Student: The target is a DUF1476 domain-containing protein from Rhizobium.

Target sequence: MADLGDRKKAMEDQYFQDAERSIKLKSRMDRLLAQWIAGLIGRDDVAGYGAEITDARFKGGGDAGVLSKAISDLQAAGQNVSEQDVSAKMSEFLVEAAGQP

Starting antibody Fv, numbered sequentially along each chain: VH: EVQLLESGGGVVQPGGSLRLSCAASGFTFGDYAMNWVRQAPGRGLEWVSAIIWALDLIYYADSVKGRFTISRDNSKNTLYLQMNSLRAEDTAVYYCAKVDLTLDDGRLYSSEVYWGQGTLVTVSS VL: DIVMTQSPLSLPVTPGEPASISCRSSQSLLRSDGRNLLDWYLQKPGQSPQLLIYLASNRASGVPDRFSGSGSGTDFTLKISRVEAEDVGVYYCMQSFRTPHTFGQGTRLEIK

In silico complex, binder last:
Amino acid sequence: MADLGDRKKAMEDQYFQDAERSIKLKSRMDRLLAQWIAGLIGRDDVAGYGAEITDARFKGGGDAGVLSKAISDLQAAGQNVSEQDVSAKMSEFLVEAAGQP
Amino acid sequence: EVQLLESGGGVVQPGGSLRLSCAASGFTFGDYAMNWVRQAPGRGLEWVSAIIWALDLIYYADSVKGRFTISRDNSKNTLYLQMNSLRAEDTAVYYCAKVDLTLDDGRLYSSEVYWGQGTLVTVSS
Amino acid sequence: DIVMTQSPLSLPVTPGEPASISCRSSQSLLRSDGRNLLDWYLQKPGQSPQLLIYLASNRASGVPDRFSGSGSGTDFTLKISRVEAEDVGVYYCMQSFRTPHTFGQGTRLEIK
């Protein structure tokens, strides 16, 4: 029983598996988030904005960097969207991204 | 030029705590992993912990799980290893290492690795 | 844990002659994309480790052509075609297929 649990855990601990899944998922989420924000701030280069969101992920330490950039960009455009609202949207987009194959 | 400098090592009694730092310079934040690897005096290499920086994925060796915590401060470009409940077998030179990650057709692999000079931790009665 | 077993553990070599180091893993390191998650490191006396070979056969940046890696699955070999004095040190194989990452015991290469 304990041996079976240990084997299952070891199979789930393939080093790059979680990272590869996370990258795929986060990339989808970042695209969705960029589309939503670009529409709110009047950004017509949606693909370019998506690249900025992804850059914030790497420069800002993951989701926290993305959230910080999103809030900054929304505030600079005069949008009345709270940190909680952005976090909720990120969660919604993460669920949407996870629903994709 | 990638540079890594470990600090925070020293002598501590069993049950004590230390926090190691690894100050990084010479590269921009990107797709890489940071690792702690240790080497007991006169012994081989032992992997301790890893963090995949941008994804906030963290891994530990079973021997340190629950006692050591890897973390980072992006504003200082610094990696930390908080070591609690230290034991004699934790005595080692601790290295930080930067591992470049490559994504190719949805698959990750390591390609280049840069090591610091190490910092000595001695757990002694 | 994946156990990595190196042989020989001690390798005295005459300068200019070839050297070969074996590494065997207790589980396959061959990933579904055809890559073997096996690296080779050299630790020269008094220095930090340095990467020599990644993915079983690719030389890291700045590593001389006399170093080559081969093998797949559970059996891997590091070869040095002509040993030079600067090649002295301890050689480690390491797997990153599964956590915990594990190293072989090391092979000490010395000039005889």
């Amino acid at each position: 029983m304990a041996d079976l649990g240990d084997r299952k855990k070891a199979m789930e601990d393939q080093y790059f598996q979680d990272a590869e899944r996370s990258i795929k998922l986060k990339s989808r989420m970042d695209r969705l988030l960029a589309q939503w924000i670009a529409g709110l701030i009047g950004r017509d280069d949606v693909a370019g904005y998506g690249a900025e969101i992804t850059d914030a992920r790497f420069k800002g330490g993951g989701d926290a960097g993305v959230l910080s950039k999103a809030i900054s960009d929304l505030q600079a455009a005069g949008q009345n969207v709270s940190e909680q609202d952005v976090s909720a949207k990120m969660s919604e987009f993460l669920v949407e991204a996870a629903g994709q194959p | 030029e990638v540079q890594l400098l470990e600090s925070g090592g020293g002598v501590v009694q069993p049950g004590g705590s230390l926090r190691l730092s690894c100050a990084a310079s010479g590269f921009t934040f990107g797709d890489y992993a940071m690792n702690w690897v240790r080497q007991a005096p006169g012994r081989g290499l032992e992997w301790v912990s890893a963090i995949i920086w941008a994804l906030d994925l963290i891994y530990y060796a079973d021997s340190v799980k629950g006692r050591f915590t890897i973390s980072r401060d992006n504003s200082k470009n610094t990696l930390y290893l908080q070591m609690n409940s230290l034991r004699a077998e934790d005595t080692a030179v601790y290295y930080c290492a930067k591992v470049d990650l490559t994504l190719d057709d949805g698959r990750l692999y390591s390609s280049e690795v840069y090591w610091g000079q190490g910092t000595l931790v001695t757990v002694s009665s | 844990d994946i156990v990595m077993t190196q042989s020989p553990l001690s390798l005295p070599v005459t300068p200019g002659e070839p050297a070969s180091i074996s590494c065997r893993s207790s589980q396959s390191l061959l990933r579904s994309d055809g890559r073997n998650l096996l690296d080779w490191y050299l630790q020269k006396p008094g220095q930090s480790p340095q990467l020599l070979i990644y993915l079983a056969s690719n030389r890291a940046s700045g590593v001389p052509d006399r170093f080559s890696g081969s093998g797949s699955g559970t059996d891997f070999t590091l070869k040095i075609s002509r040993v030079e004095a600067e090649d002295v040190g301890v050689y480690y194989c390491m797997q990153s297929f599964r956590t915990p990452h594990t190293f072989g015991q090391g092979t000490r290469l010395e000039i005889k």

All structures and effects on binding here come from computation, not measurement.

The first candidate is light R31K. How does it fare?

Tutor: It is predicted to impair binding severely. Light R31, in CDR-L1, forms a salt bridge with target E20, and with lysine the complex cannot be placed reliably. Since the positive charge remains, arginine's reach or its broad guanidinium group probably matters. The starting design remains the running best.

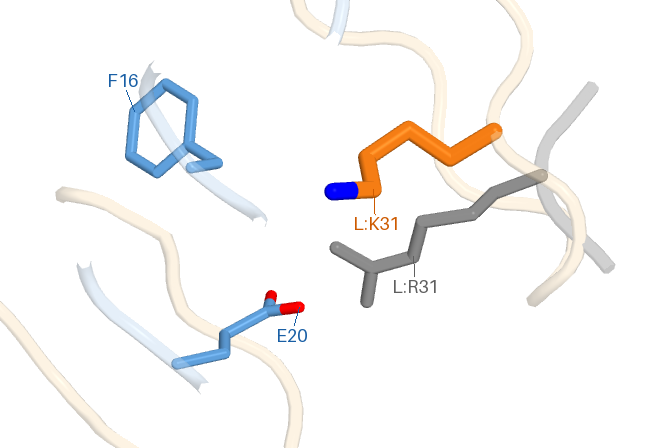
Light R31K is shown near target F16 and E20, with the old side chain in gray, the new one in orange and target residues in blue. Dashes in these pictures mark polar contacts in a single prediction; some don't hold up in repeat predictions, and the text doesn't count them.

Student: What about heavy Y59L, in CDR-H2?

Tutor: That swap is computed to be unfavorable and is dropped. The tyrosine rests against target Y15, and leucine may be a poor substitute in a pairing of aromatic rings. The candidate has no trustworthy structure to confirm this.

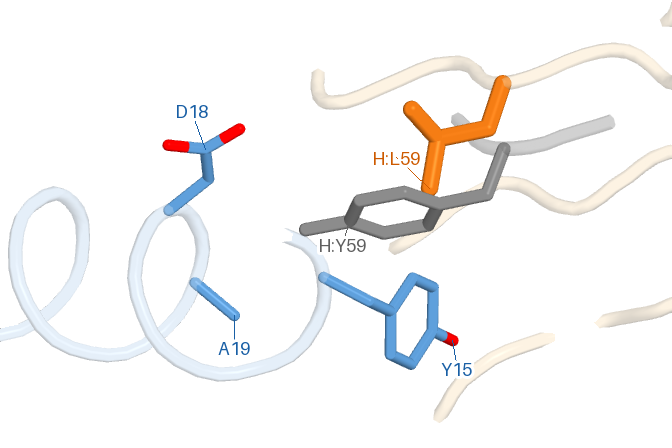
Heavy Y59L is shown with target Y15, D18 and A19.

Student: And light R31F?

Tutor: A large loss in binding is predicted, so arginine stays. Phenylalanine has no charge to pair with target E20, which could explain the loss, though its own contacts are too uncertain to describe.

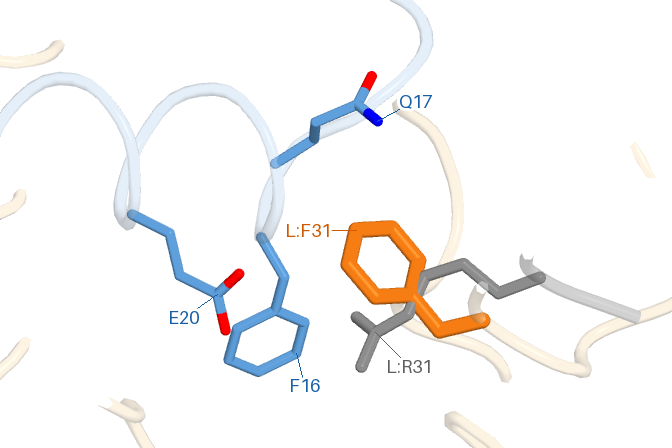
Light R31F appears beside target F16, Q17 and E20.

Student: What does light H101M do in CDR-L3?

Tutor: It leaves predicted binding about the same. Histidine lies against target Y15 and so does methionine, suggesting that this contact does not require a ring. The swap is not carried forward.

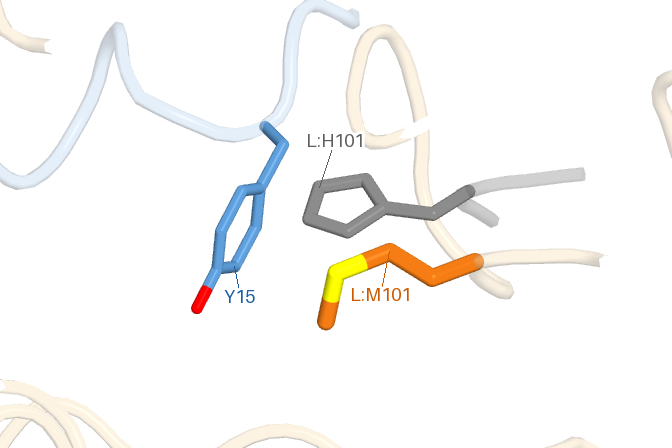
Light H101M is drawn with target Y15.

Student: How about heavy R107G, in CDR-H3?

Tutor: This one is computed to be strongly unfavorable and is discarded. Heavy R107 lies along target E20 and forms a salt bridge with it. Glycine removes that side chain and can also loosen the loop. Either may contribute, but the resulting binding arrangement is unresolved.

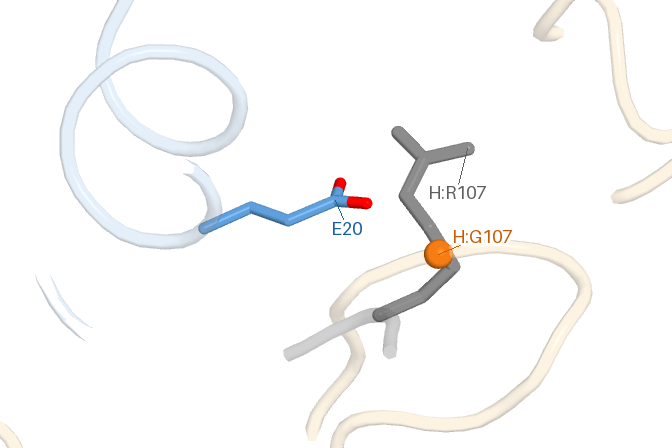
Heavy R107G is shown alongside target E20.

Student: What happens with heavy F29R, in CDR-H1?

Tutor: It is predicted to improve binding and becomes the running best. Phenylalanine contacts target K59. Arginine keeps that contact, adds packing against target F58 and forms a salt bridge with target D55. Its long hydrocarbon stem and charged tip appear to suit this mixed surface.

Elsewhere, heavy A54 meets target R57, and heavy N74 hydrogen bonds to the backbone of target G61. There are possible costs too: heavy D56 approaches the like-charged target D63, and the lost contacts include the bridge from light R31 to target E20.

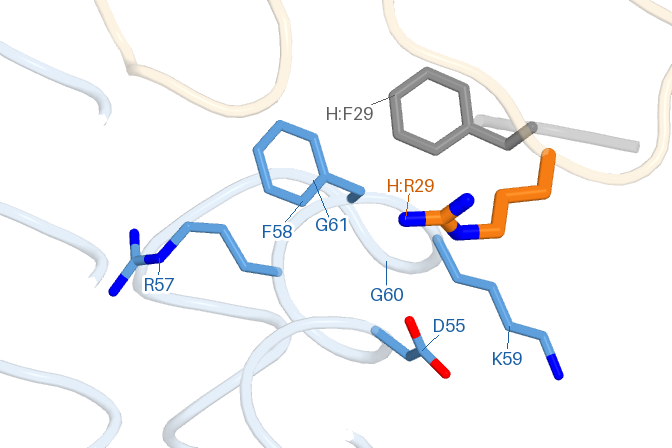
Heavy F29R is shown among target D55, R57, F58 and K59.

Student: Building on that, what comes of heavy L57Y together with light F97Y?

Tutor: The pair is predicted to impair binding, and neither swap is kept. At heavy 57, in CDR-H2, tyrosine touches target D18, A19 and S22 just as leucine does. At light 97, in CDR-L3, the backbone hydrogen bond with target Y15 survives, but packing shifts from target M11, E12 and D13 to Q14. Heavy N74 also loses its bond to target G61. Because the swaps come together, neither can be blamed alone.

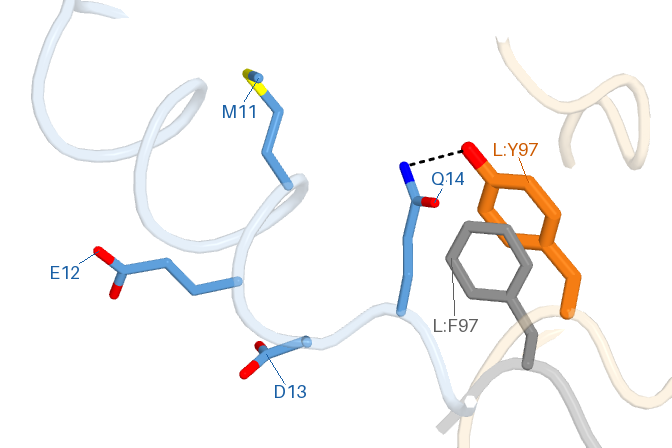
Light F97Y is drawn with target M11, E12, D13 and Q14.

Student: And heavy D31S combined with heavy L55E?

Tutor: Together they are computed to be unfavorable, so the running best stands. Heavy D31, in CDR-H1, sits against target F58, whereas serine only grazes F58 and I23. Heavy L55, in CDR-H2, covers target A19, S22 and I23, and glutamate loses the A19 contact. A charge on that largely nonpolar helical patch may be costly, but its effect cannot be separated from the serine's.

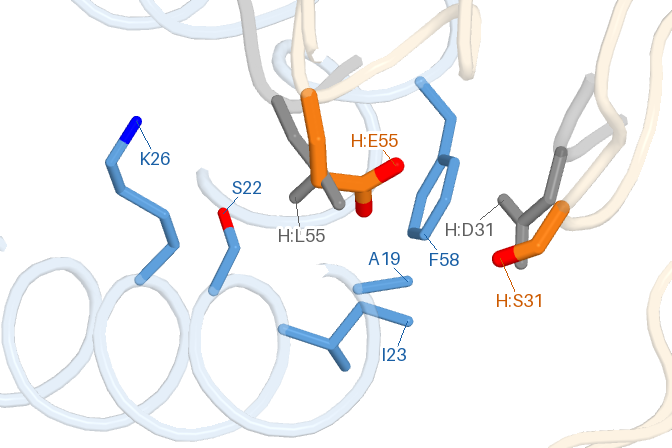
Heavy L55E and D31S appear with target A19, S22, I23, K26 and F58.

Student: How does light R31Y fare?

Tutor: It is predicted to impair binding greatly and is set aside. In the running best, light R31 forms a salt bridge with target D13. Tyrosine instead lies against target F16 and Q17, hydrogen bonding to the Q17 backbone. Light R35 gains a bridge to target E20, while heavy R72 and N74 lose their bonds to target G61. Taken with lysine and phenylalanine, this suggests that the acidic surroundings favor arginine specifically.

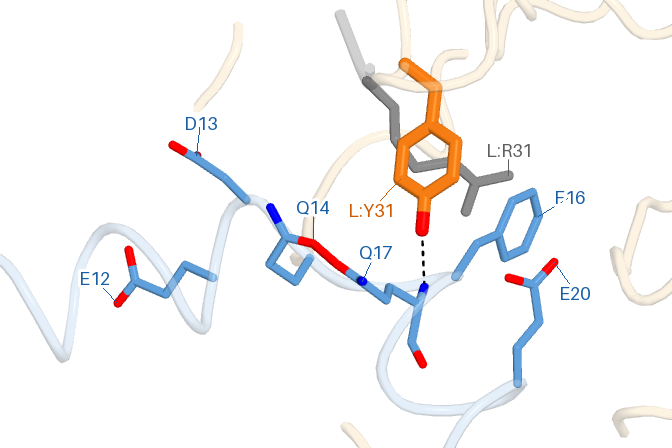
Light R31Y is shown near target D13, F16, Q17 and E20.

Student: What about light R98T, in CDR-L3?

Tutor: The computed effect is roughly neutral, and the swap is not adopted. This arginine only brushes target M11, Q14 and Y15, and threonine stays in faint contact with Q14. With no salt bridge at stake, there seems little to lose.

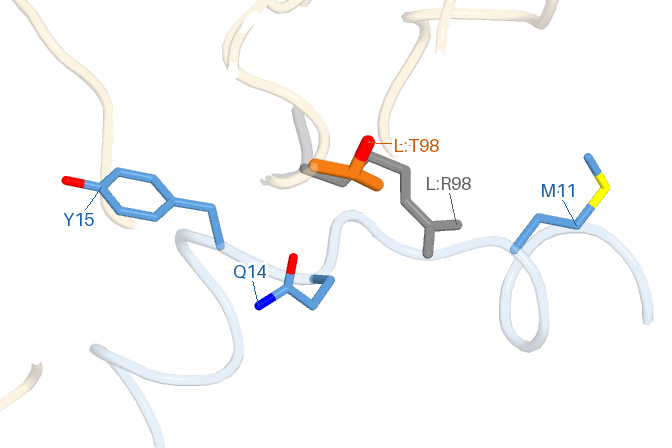
Light R98T is drawn beside target M11, Q14 and Y15.

Student: What does heavy L108I do in CDR-H3?

Tutor: Predicted binding hardly changes, so the running best keeps leucine. That residue nestles against target F16, A19, E20 and I23, with its backbone hydrogen bonded to E20. Isoleucine retains all of this except the I23 contact, so a similarly sized hydrophobic group appears to serve about as well.

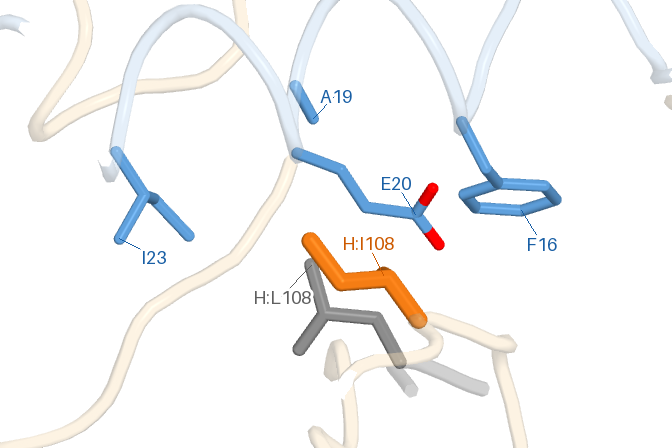
Heavy L108I is shown with target F16, A19, E20 and I23.

Student: And heavy L108Y?

Tutor: That is computed to be favorable, and it joins heavy F29R in the running best. Tyrosine meets the same target residues as leucine and preserves the backbone bond to E20. Elsewhere, the backbone of heavy A54 gains a hydrogen bond to target R57. The larger ring may cover the helix face more fully, although the unchanged local partners do not establish why it helps.

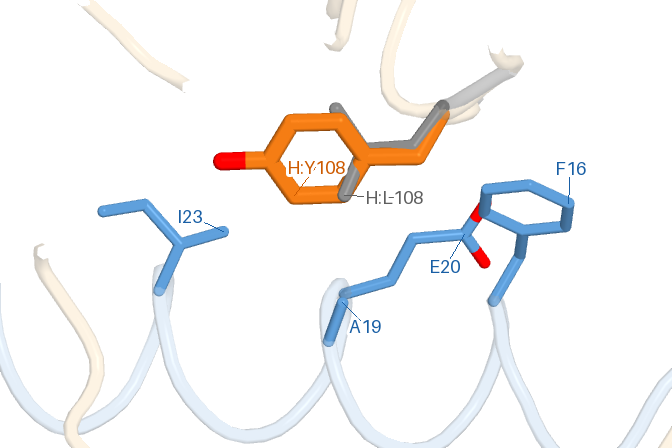
Heavy L108Y is shown with target F16, A19, E20 and I23.

Student: From there, what happens with heavy D31Y?

Tutor: No clear change in binding is predicted, and aspartate stays. Tyrosine keeps the contact with target F58 and also reaches I23. Salt bridges appear from heavy D56 to target K26 and from heavy R107 to target E12, but heavy G30 and N74 lose their hydrogen bonds to target F58 and G61, respectively. The gains and losses may cancel.

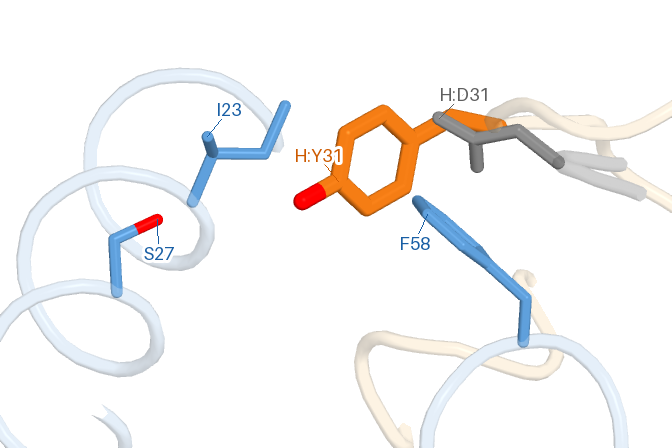
Heavy D31Y appears near target I23, S27 and F58.

Student: How about heavy Y59N?

Tutor: The swap is computed to be highly unfavorable and is rejected. In the running best, heavy Y59 both leans on target Y15 and hydrogen bonds to target D18. The shorter asparagine scarcely reaches Y15 and loses D18. Since leucine also falls short, the position seems to benefit from a large ring carrying a polar tip.

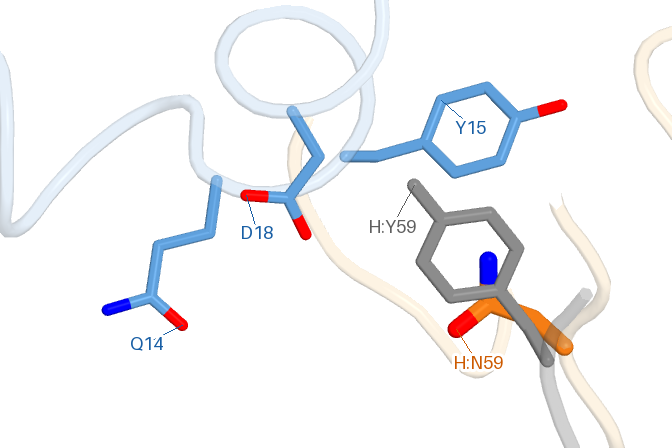
Heavy Y59N is drawn with target Q14, Y15 and D18.

Student: What comes of heavy W53Q, in CDR-H2?

Tutor: It is predicted to be about neutral, so tryptophan remains. The ring only skims target G61 and G62, while glutamine settles against G61. Heavy D56 gains salt bridges with target K26 and R57, but heavy R72 and N74 give up their bonds to the G61 backbone. This looks like another even trade.

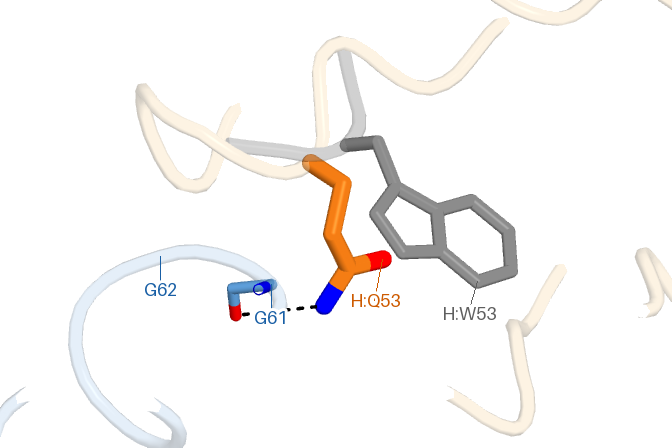
Heavy W53Q is shown beside target G61 and G62.

Student: And heavy R29Y together with light S96T?

Tutor: This candidate is predicted to improve binding, and both swaps enter the running best. At heavy 29, tyrosine replaces the salt bridge to target D55 with a hydrogen bond and packing, while still contacting F58 and K59. Light S96, in CDR-L3, rests on target F16, whereas threonine makes only glancing contact with Y15 and F16. Heavy W53 also gains a hydrogen bond to the backbone of target G60, and heavy L55 reaches target K26. The new contacts lie mainly on the heavy chain, but neither swap is tested alone, so the credit belongs to the pair.

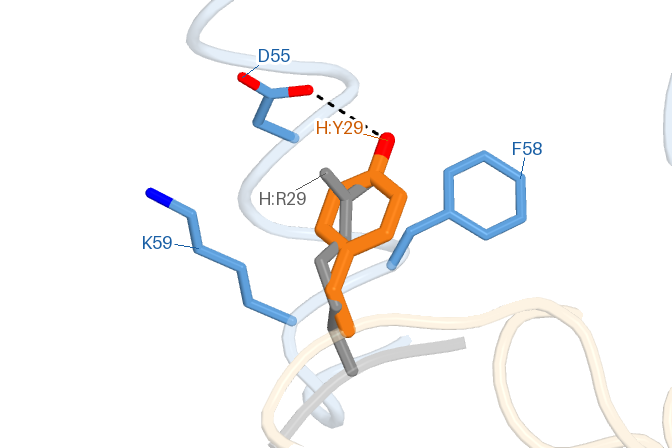
Heavy R29Y is drawn with target D55, F58 and K59.

Student: Which design is best overall?

Tutor: The one carrying heavy F29Y, heavy L108Y and light S96T relative to the start. It is predicted to bind far better than the starting design, with a confidently modelled interface.

Its sequence is: VH: EVQLLESGGGVVQPGGSLRLSCAASGFTYGDYAMNWVRQAPGRGLEWVSAIIWALDLIYYADSVKGRFTISRDNSKNTLYLQMNSLRAEDTAVYYCAKVDLTLDDGRYYSSEVYWGQGTLVTVSS VL: DIVMTQSPLSLPVTPGEPASISCRSSQSLLRSDGRNLLDWYLQKPGQSPQLLIYLASNRASGVPDRFSGSGSGTDFTLKISRVEAEDVGVYYCMQTFRTPHTFGQGTRLEIK

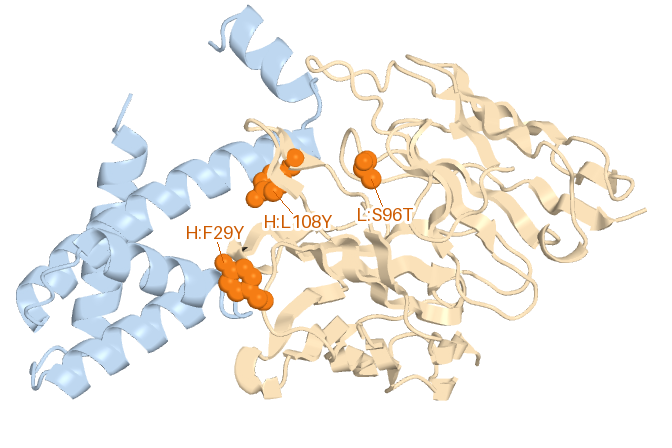
The whole final complex is shown with the target in pale blue, the binder in pale orange and the side chains that differ from the start as orange spheres.

Student: So what does this target want from a binder?

Tutor: The predictions favor arginines at light 31 and heavy 107, facing the acidic target residues D13 and E20. They also favor tyrosine at heavy 59 against target Y15 and D18, and at heavy 108 over target F16, A19, E20 and I23. At heavy 29, they favor a side chain that packs along target F58 and K59 while offering D55 a polar partner, as arginine does and as tyrosine does in the company of light T96.

Light 98 and 101 and heavy 31 and 53 each accept a single swap with little computed effect, so extra contacts alone promise no gain. The combinations of heavy L57Y with light F97Y, and heavy D31S with L55E, are disfavored as pairs. Above all, the predictions argue against replacing light R31, even with lysine, stripping the side chain from heavy R107, or trading the ring of heavy Y59 for something smaller.